# Fitting a minibinder to a cyclic nucleotide-binding domain

This site poses a problem of mixed chemistry: leucines, methionines and aromatic rings lie among arginines and acidic side chains. A binder has to cover the nonpolar surface while accommodating the charges beside it. The target is a cyclic nucleotide-binding domain-containing protein from Gammaproteobacteria, possibly one domain of a larger chain. All structures and binding changes here are computed, and none has been checked by experiment.

Target sequence: MDEQRIDLLMQVPVFGAIRKDIIARLVEKAPLIQVQQGDYLFHEGDKGTSMYIIESGRMSVIKHWDGDKYLLKQLSQGDCIGEMALFDFFPRSASIISTEKTELIEITAEDLLNIYHRDLEQFTLLQMNLGREVTRRLRNADERLFEKRMQTSIDGDEVSFHPYIEIKEIQH

Starting binder, 82 residues: DDDDDDEREEIKRLLKQLIAITLAAFGPHDDVDPDDWEEFAEDMAEILEEADKAKDNEELIDAAEDFLAALARFVDKIRRRR

This is the structural model for those sequences.
């Protein structure tokens, strides 16, 4: 159980090159989060600081507009929700609903900050992974703009591309 | 158009927040020489200003790459002290 969760987290890009013992401590503290089919993990507009990794199940990212629902993307095992959560001050930009029973690993901003106190090198490596994600999003934004102009089609699918990041009081 | 400017500003804000939180979280630490910490803090402040002044995605990418380079140097300093 914990070994499978550790192996899952080790494959998530945010935790690239992070030592296994650090990941094990995150898993040890992580609550079991279960979301039943049809239930929401969170709603558009909610405040939240946690990131989540889908351990099993299936979820949909949806936005509500004028009474209608719009599907932005589907998520499954190994997908990460809100990986910039430590730094996100914005409300959730979309709703996340389970389309089947889903189990998630929740990692809080406090959990990530505790890595700092235990191992500065590992926390610095984590920050590098987040910086690489920001760089990737900047490059993808340029590519999407170019494709949009070439195809003359506009779709809002990429609007919710960035995760929620809440910058809370980060104490040493 | 407007979507492009909004997305760029959002990613710019995320980068600035990441740099600022890194600086705040990384306060003086036993694993690193105080002079190395001060150098790192100065690098972060300069990179934060670079990101703030950035006018397009190319300049934001430059700031993000400077951030990554500063972190890599800092990791090297931590490793040498161990």
């Amino acid at each position: 159980m914990d070994e499978q969760r550790i192996d899952l987290l080790m494959q998530v890009p945010v935790f690239g090159a992070i030592r296994k013992d650090i990941i094990a401590r995150l898993v040890e503290k992580a609550p079991l989060i279960q979301v039943q089919q049809g239930d929401y993990l969170f709603h558009e507009g909610d405040k939240g600081t946690s990131m989540y990794i889908i351990e099993s199940g299936r979820m949909s990212v949806i936005k509500h507009w004028d009474g209608d629902k719009y599907l932005l993307k589907q998520l499954s095992q190994g997908d990460c929700i809100g990986e910039m959560a430590l730094f996100d001050f914005f409300p959730r930009s979309a709703s996340i609903i389970s389309t089947e029973k889903t189990e998630l690993i929740e990692i809080t901003a406090e959990d990530l900050l505790n890595i700092y106190h235990r191992d500065l090198e590992q926390f610095t490596l984590l920050q590098m992974n987040l910086g690489r994600e920001v760089t990737r999003r900047l490059r993808n934004a340029d590519e999407r703009l170019f494709e949009k102009r070439m195809q003359t089609s506009i779709d809002g699918d990429e609007v919710s591309f960035h995760p929620y990041i809440e910058i809370k009081e980060i104490q040493h | 158009d407007d979507d492009d400017d909004d997305e760029r500003e959002e990613i710019k804000r995320l980068l600035k927040q990441l740099i600022a939180i890194t600086l705040a979280a990384f306060g003086p630490h036993d694993d690193v020489d105080p002079d190395d910490w001060e150098e790192f803090a100065e690098d972060m402040a300069e990179i934060l200003e670079e990101a703030d002044k950035a006018k397009d995605n190319e300049e934001l990418i430059d700031a993000a790459e400077d951030f990554l380079a500063a972190l890599a140097r800092f990791v090297d300093k931590i490793r040498r002290r161990r």

The binder's first and third helices, with a loop that follows the first, lie against a largely helical stretch of the target, roughly Tyr116 to Lys148, and the loop around target Phe87. Each step mutates the baseline, the best design so far, and is compared with it. Mutated residues always belong to the binder, and their contact partners to the target.

## Step 1: Glu7Trp and Glu10Leu

In the first helix, Glu7 forms a salt bridge with target Arg144, while Glu10 has no steady partner. With both replaced, predicted affinity is lower, and the baseline stays. Trp7 meets Ala141 and Leu10 meets Phe90. These nonpolar contacts apparently do not repay the removal of acidic side chains near an arginine-rich helix, though either mutation could be responsible.

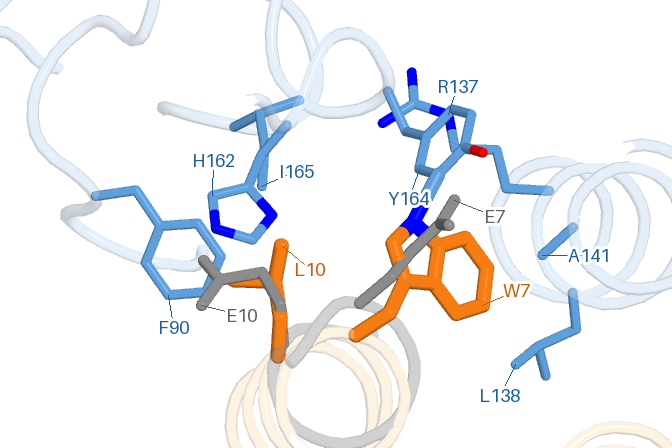
Glu7Trp and Glu10Leu near Phe90, Arg137 and Ala141, with old side chains gray, new ones orange and target residues blue. Here and below, any dashes link polar atoms that lie close in one sampled model; only those that persist from model to model count as bonds in the text.

## Step 2: Glu7Lys and Leu71Tyr

Glu7 pairs with target Arg144, and Leu71, in the third helix, rests against Thr124, Gln127 and Met128. The pair is predicted to destabilize the complex greatly and is dropped. The binder can no longer be placed reliably, so its new contacts are unknown. Lysine may be repelled by the arginine, and tyrosine may be too bulky for the leucine's space.

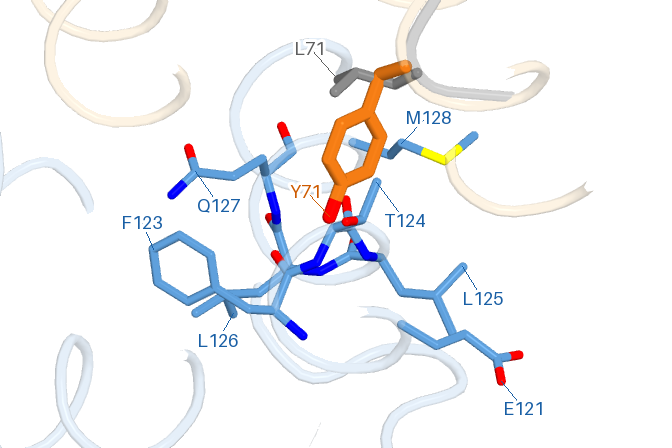
Leu71Tyr near target Thr124, Gln127 and Met128, with the variant laid onto the earlier design's pose.

## Step 3: His29Leu and Arg79His

His29, in the binder's loop, touches target Tyr116 and Leu120; Arg79, late in the third helix, forms a salt bridge with Glu121. Predicted affinity is much lower, and neither mutation is kept. No trustworthy bound arrangement emerges. Histidine is shorter than arginine and mostly uncharged, so it probably cannot sustain the bridge, but the loop mutation may also contribute.

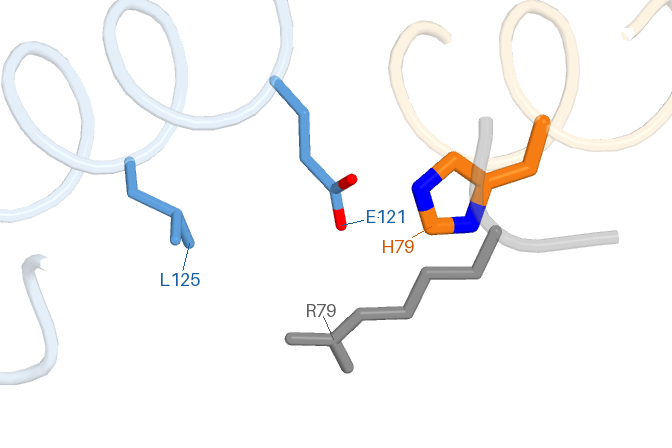
Arg79His beside target Glu121 and Leu125.

## Step 4: Ala25Met

Ala25, at the end of the first helix, hydrogen-bonds to target Tyr116 through its backbone. Methionine here is predicted to stabilize the complex and joins the baseline. It preserves that bond and reaches Leu113 and Phe123, suggesting that a long, flexible side chain covers nonpolar surface beyond alanine's reach. The gain comes even though binder Asp3 loses its bridge to Lys148 and binder His29 its contact with Tyr116.

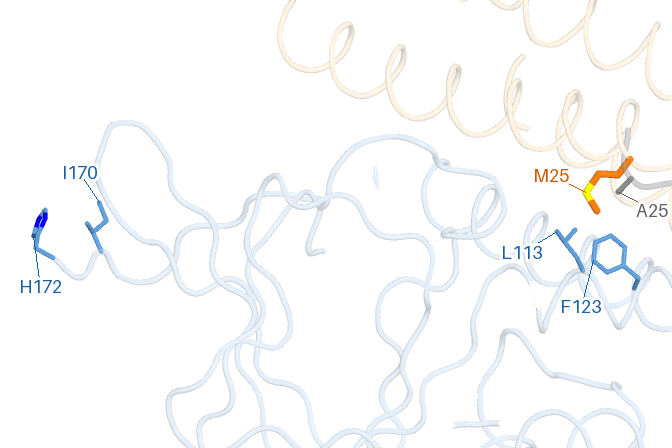
Ala25Met with target Leu113 and Phe123.

## Step 5: Ile11Tyr and Arg79Lys

Ile11, in the first helix, lies against target Arg137 and Leu138, and Arg79 pairs with Glu121. Together the mutations lower predicted affinity and are set aside. Tyr11 keeps the same partners, while Lys79 touches Glu121 without forming the salt bridge. Lysine's shorter reach may explain the loss, although the larger ring at position 11 cannot be cleared of blame.

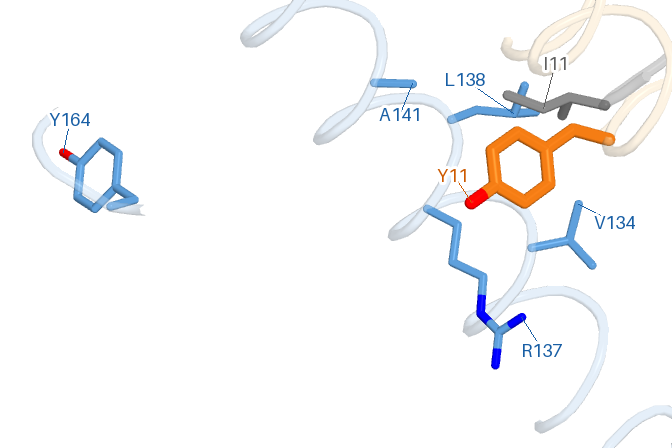
Ile11Tyr near target Val134, Arg137 and Leu138.

## Step 6: Val75Ile

Val75, in the third helix, contacts target Thr124 and Leu125. Isoleucine leaves predicted affinity essentially unchanged, so valine remains. The extra carbon finds no new partner: there seems to be room for it, but little to gain.

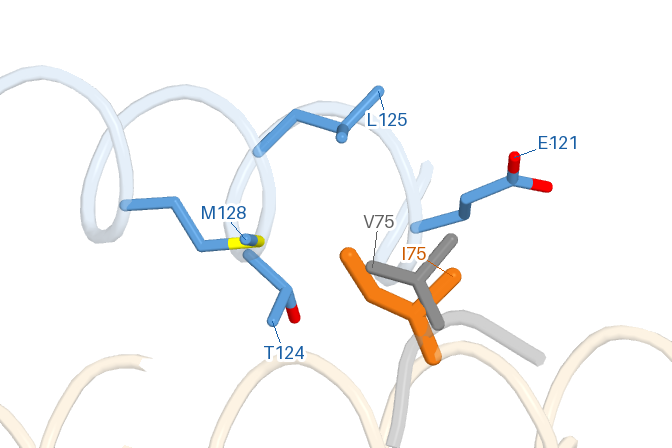
Val75Ile beside target Thr124 and Leu125.

## Step 7: Leu68Gly and Ile78Val

Both positions are in the third helix, Leu68 against target Met128, Gly131 and Arg132, and Ile78 against Leu120 and Glu121. Predicted affinity falls sharply, and the baseline stands. Gly68 only grazes Met128, Val78 retains just Leu120, and binder Arg82 loses its bridge to Asp119. Removing the leucine probably leaves a cavity and loosens the helix, but its effect is not separated from that of shortening Ile78.

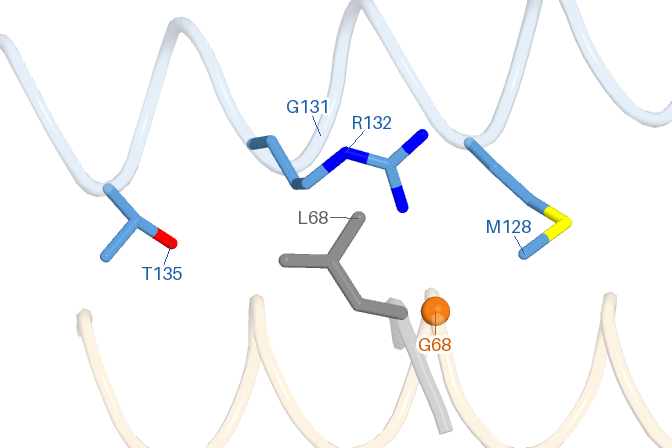
Leu68Gly facing target Met128, Gly131 and Arg132.

## Step 8: Arg13Glu and Leu60Tyr

Arg13, in the first helix, pairs with target Asp88 and touches Phe90; Leu60, in the third, contacts Leu138. The predicted stability of the complex hardly moves, and neither mutation is adopted. Glu13 has no steady partner, Tyr60 still covers Leu138, and binder Leu14 picks up Met84 and Val134. The Arg13 bridge may be dispensable, or the other changes may offset its loss.

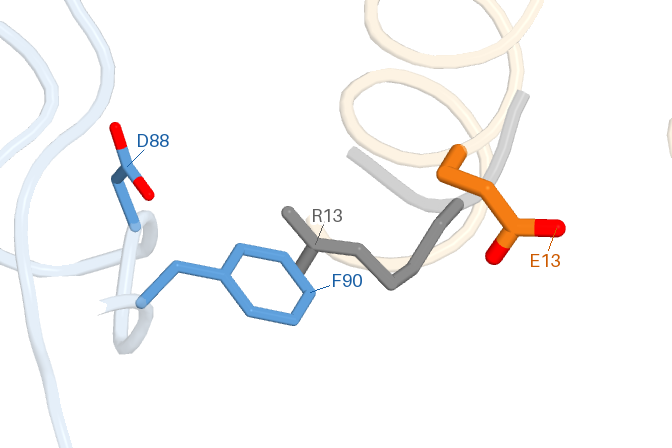
Arg13Glu near target Asp88 and Phe90.

## Step 9: Leu60Gly

Leu60 sits against target Leu138. Glycine is predicted to destabilize the complex and is not retained. Contact with Leu138 almost vanishes, and gains at binder Leu14 and His29 do not compensate. Since tyrosine was tolerated in the preceding pair, the position seems to need a substantial side chain, perhaps both to cover Leu138 and to support the helix.

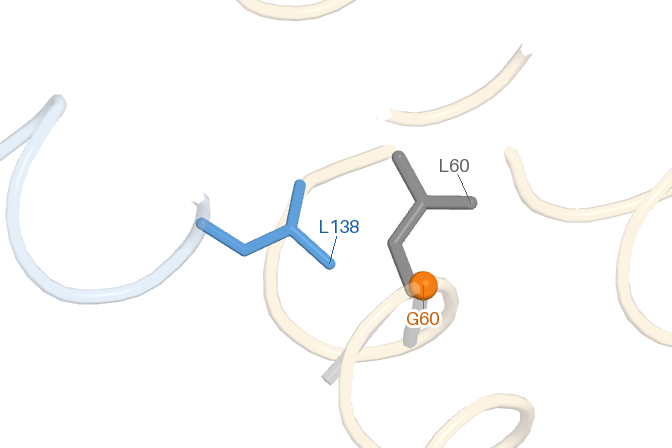
Leu60Gly beside target Leu138.

## Step 10: Asp4Glu and Leu14Lys

In the first helix, Asp4 pairs with target Arg144 and touches Leu145, while Leu14 lies against Phe87 and Asp88. This variant has lower predicted affinity and is discarded. Glu4 keeps Leu145 but loses the bridge; Lys14 gains a bridge to Asp88 but gives up Phe87. An ion pair may be a poor exchange for nonpolar contact here, though the loss at position 4 could matter too.

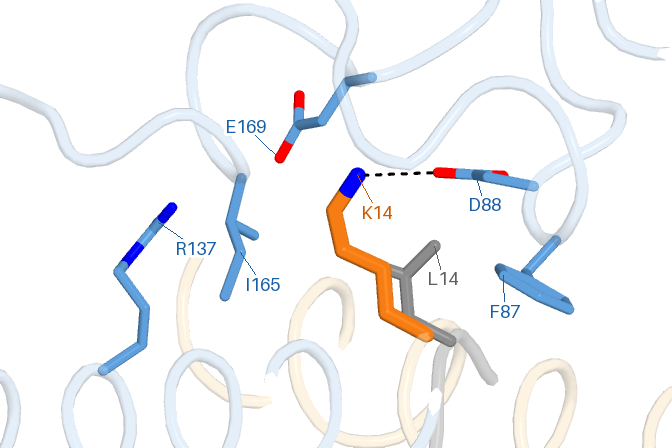
Leu14Lys near target Phe87, Asp88 and Arg137.

## Step 11: Leu18Arg and Leu71Tyr

Leu18, in the first helix, contacts target Phe87 and Leu130, and Leu71 contacts Thr124, Gln127 and Met128. The complex is predicted to be far less stable, so both leucines stay. The binder's position becomes too uncertain to assign contacts. Burying arginine among nonpolar residues is likely costly. Leu71Tyr also appeared in step 2, which makes it suspect, but neither step isolates it.

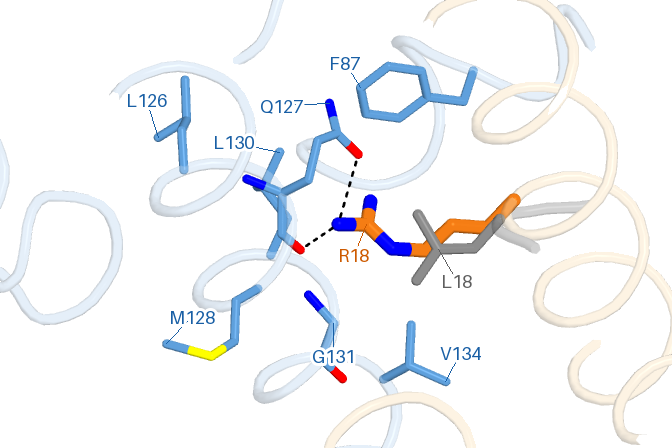
Leu18Arg among target Phe87, Leu130 and Val134.

## Step 12: Asp6Val and Ile11Pro

Asp6, early in the first helix, has no steady partner, and Ile11 touches target Arg137 and Leu138. Predicted affinity is higher, and both mutations enter the baseline. Val6 still lacks a partner, and Pro11 keeps isoleucine's. New contacts appear nearby, from binder Glu7 to Leu145, Arg8 to Asp142 and Leu14 to Met84. Proline often bends a helix and may reseat this one, but the credit belongs to the pair.

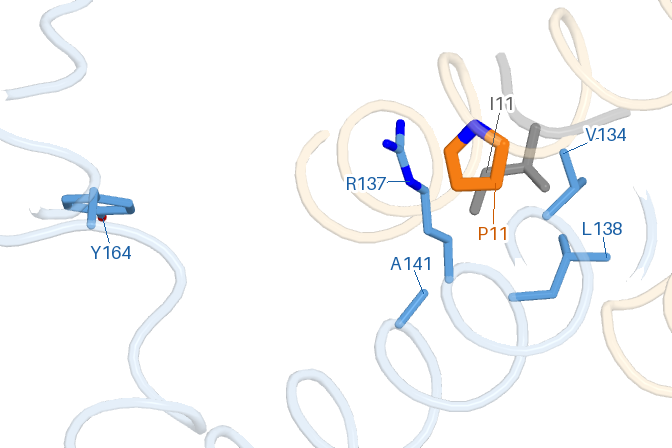
Ile11Pro near target Val134, Arg137 and Leu138.

## Step 13: Leu14Arg and Val75Met

Leu14 now touches target Met84 and Asp88, and Val75 touches Thr124 and Leu125. A large drop in predicted affinity rules this pair out. Arg14 bridges to Asp88 but comes close to the like charge of Arg137, and binder Asp4, Arg8 and Pro11 all lose contacts. Met75 keeps valine's partners and adds Glu121. Repulsion at position 14 plausibly displaces the first helix, although methionine may share the cost.

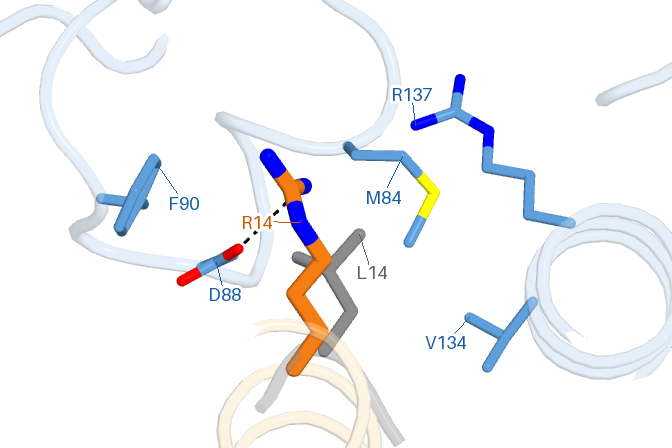
Leu14Arg with target Met84, Asp88 and Arg137.

## Step 14: Asp3Pro and Ile21Tyr

In the first helix, Asp3 only brushes target Lys148, while Ile21 contacts Phe87. These mutations are predicted to stabilize the complex, and both are carried forward. Pro3 meets Trp65, and Tyr21 spans Leu86 and Phe87. Neighboring contacts shift, with binder Gln17 gaining Phe87 and Met25 losing its backbone bond to Tyr116. Proline sits well against aromatic rings and tyrosine covers more nonpolar surface, so either or both could explain the gain.

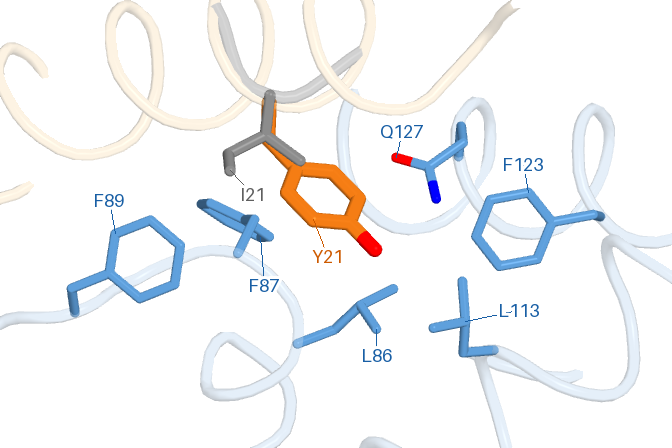
Ile21Tyr near target Leu86, Phe87 and Phe123.

## Step 15: Asp1Phe

Asp1, at the binder's tip, makes a backbone hydrogen bond to target Trp65. With phenylalanine, predicted affinity is about the same, and aspartate stays. Phe1 lies against Trp65 in place of that bond, and binder Arg8 loses Leu145. The exchange appears roughly even.

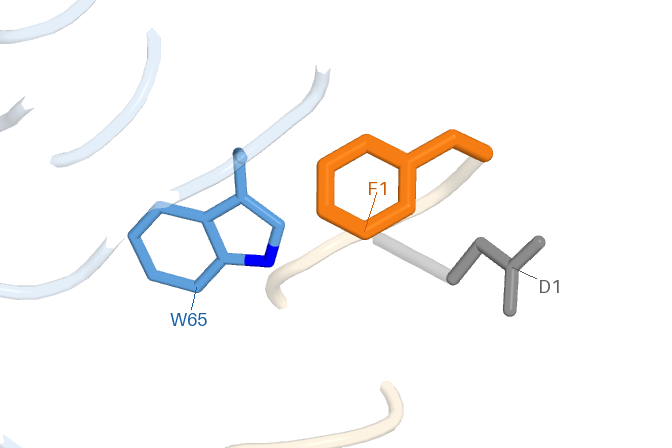
Asp1Phe beside target Trp65, with the old binder laid onto the new pose.

## Step 16: Glu7Leu

Glu7 still pairs with target Arg144. Leucine makes no appreciable difference to predicted stability, so the baseline holds. Leu7 finds Phe146, while binder Arg8 loses Leu145 and binder Asn57 loses Asp142. The salt bridge thus looks replaceable in this design, which cautions against blaming its loss alone for steps 1 and 2.

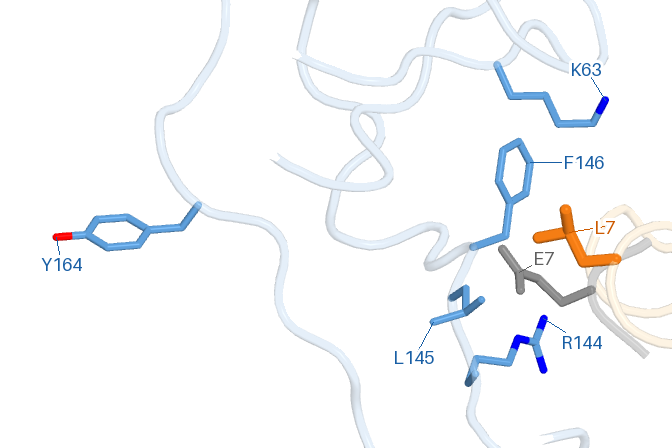
Glu7Leu near target Arg144, Leu145 and Phe146.

## Step 17: Leu14Phe

Leu14 sits among target Met84, Phe87, Asp88 and Val134. Phenylalanine gives lower predicted affinity and is not kept. The ring retains Met84 and Asp88 but loses Phe87 and Val134, and binder Pro11, Asp31 and Ala64 also lose contacts. Being nonpolar is apparently not enough: leucine's branched shape seems to fit better than a flat ring or the long, charged chains tried earlier.

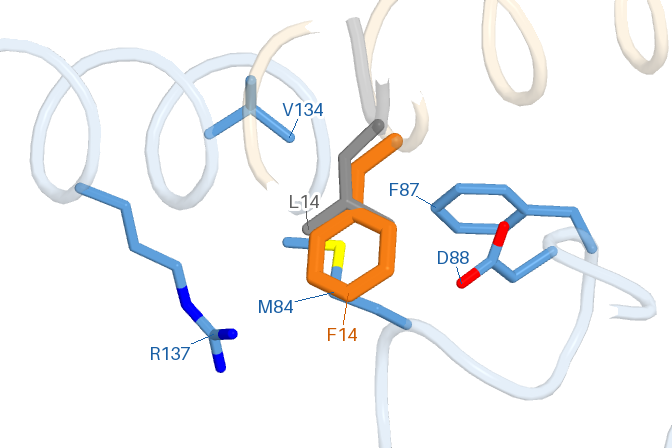
Leu14Phe among target Met84, Phe87, Asp88 and Val134.

## Step 18: Pro11Leu and Val75Trp

Pro11 contacts target Arg137 and Leu138, and Val75 contacts Thr124 and Leu125. The combination is predicted to destabilize the complex and is left out. Both new residues keep those partners, and Trp75 also touches Glu121 and hydrogen-bonds to its backbone. However, binder Phe26 and Gly27 lose their hold on Tyr116. Tryptophan's bulk may shift that loop, or removing proline may alter the first helix.

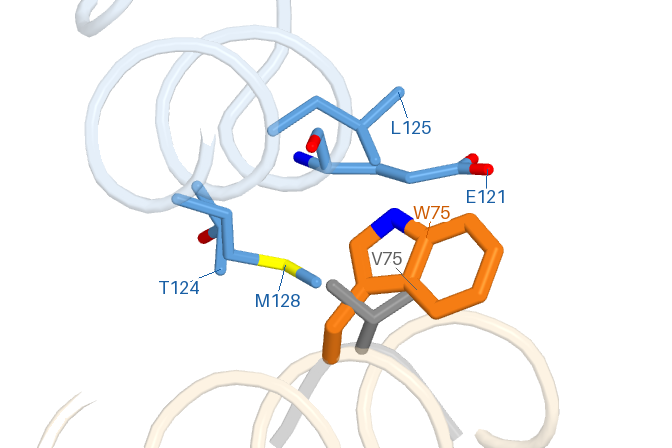
Val75Trp near target Glu121, Thr124 and Leu125.

## The resulting design

The best design is the one from step 14, carrying Asp3Pro, Asp6Val, Ile11Pro, Ile21Tyr and Ala25Met. Its predicted affinity is much higher than that of the starting binder, and its interface is modelled with confidence. Val6, initially without a partner, now joins Pro3 against target Trp65.

Final sequence: DDPDDVEREEPKRLLKQLIAYTLAMFGPHDDVDPDDWEEFAEDMAEILEEADKAKDNEELIDAAEDFLAALARFVDKIRRRR

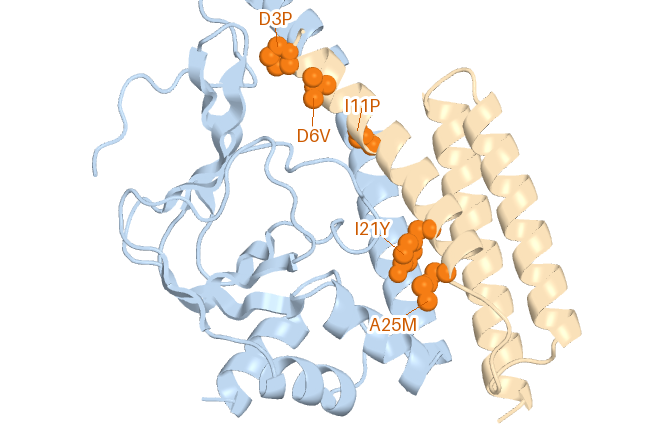
The whole final complex, with the target pale blue, the binder pale orange and side chains that differ from the start as orange spheres.

## What this target wants from a binder

The predictions favor a nonpolar core with closely fitted side chains. On the binder's first helix, that means leucine at 14 and 18, facing target Met84, Phe87, Leu130 and Val134, and methionine at 25, reaching Leu113. Ala25Met is the only gain traced to a single mutation. Tyr21 over target Leu86 and Phe87, Pro3, Val6 and Pro11 are favored as members of pairs.

On the third helix, the predictions favor a sizable side chain at 60 to cover target Leu138, and valine or isoleucine at 75. Binder Leu68, Leu71 and Ile78 are worth preserving along the target's Leu120 to Arg132 stretch, as are His29 near Tyr116 and Arg79 opposite Glu121, though all were changed only in pairs. Binder Phe26 makes broad contact but is untested. Positions 1, 7 and 13 appear more permissive.

The clearest things to avoid are glycine at 60 and phenylalanine at 14. Paired mutations also argue against positive charge at 14 or 18, glycine at 68, tyrosine at 71 and large residues at 75. A new salt bridge or hydrogen bond does not ensure higher predicted affinity, so each should be weighed against the contacts it displaces.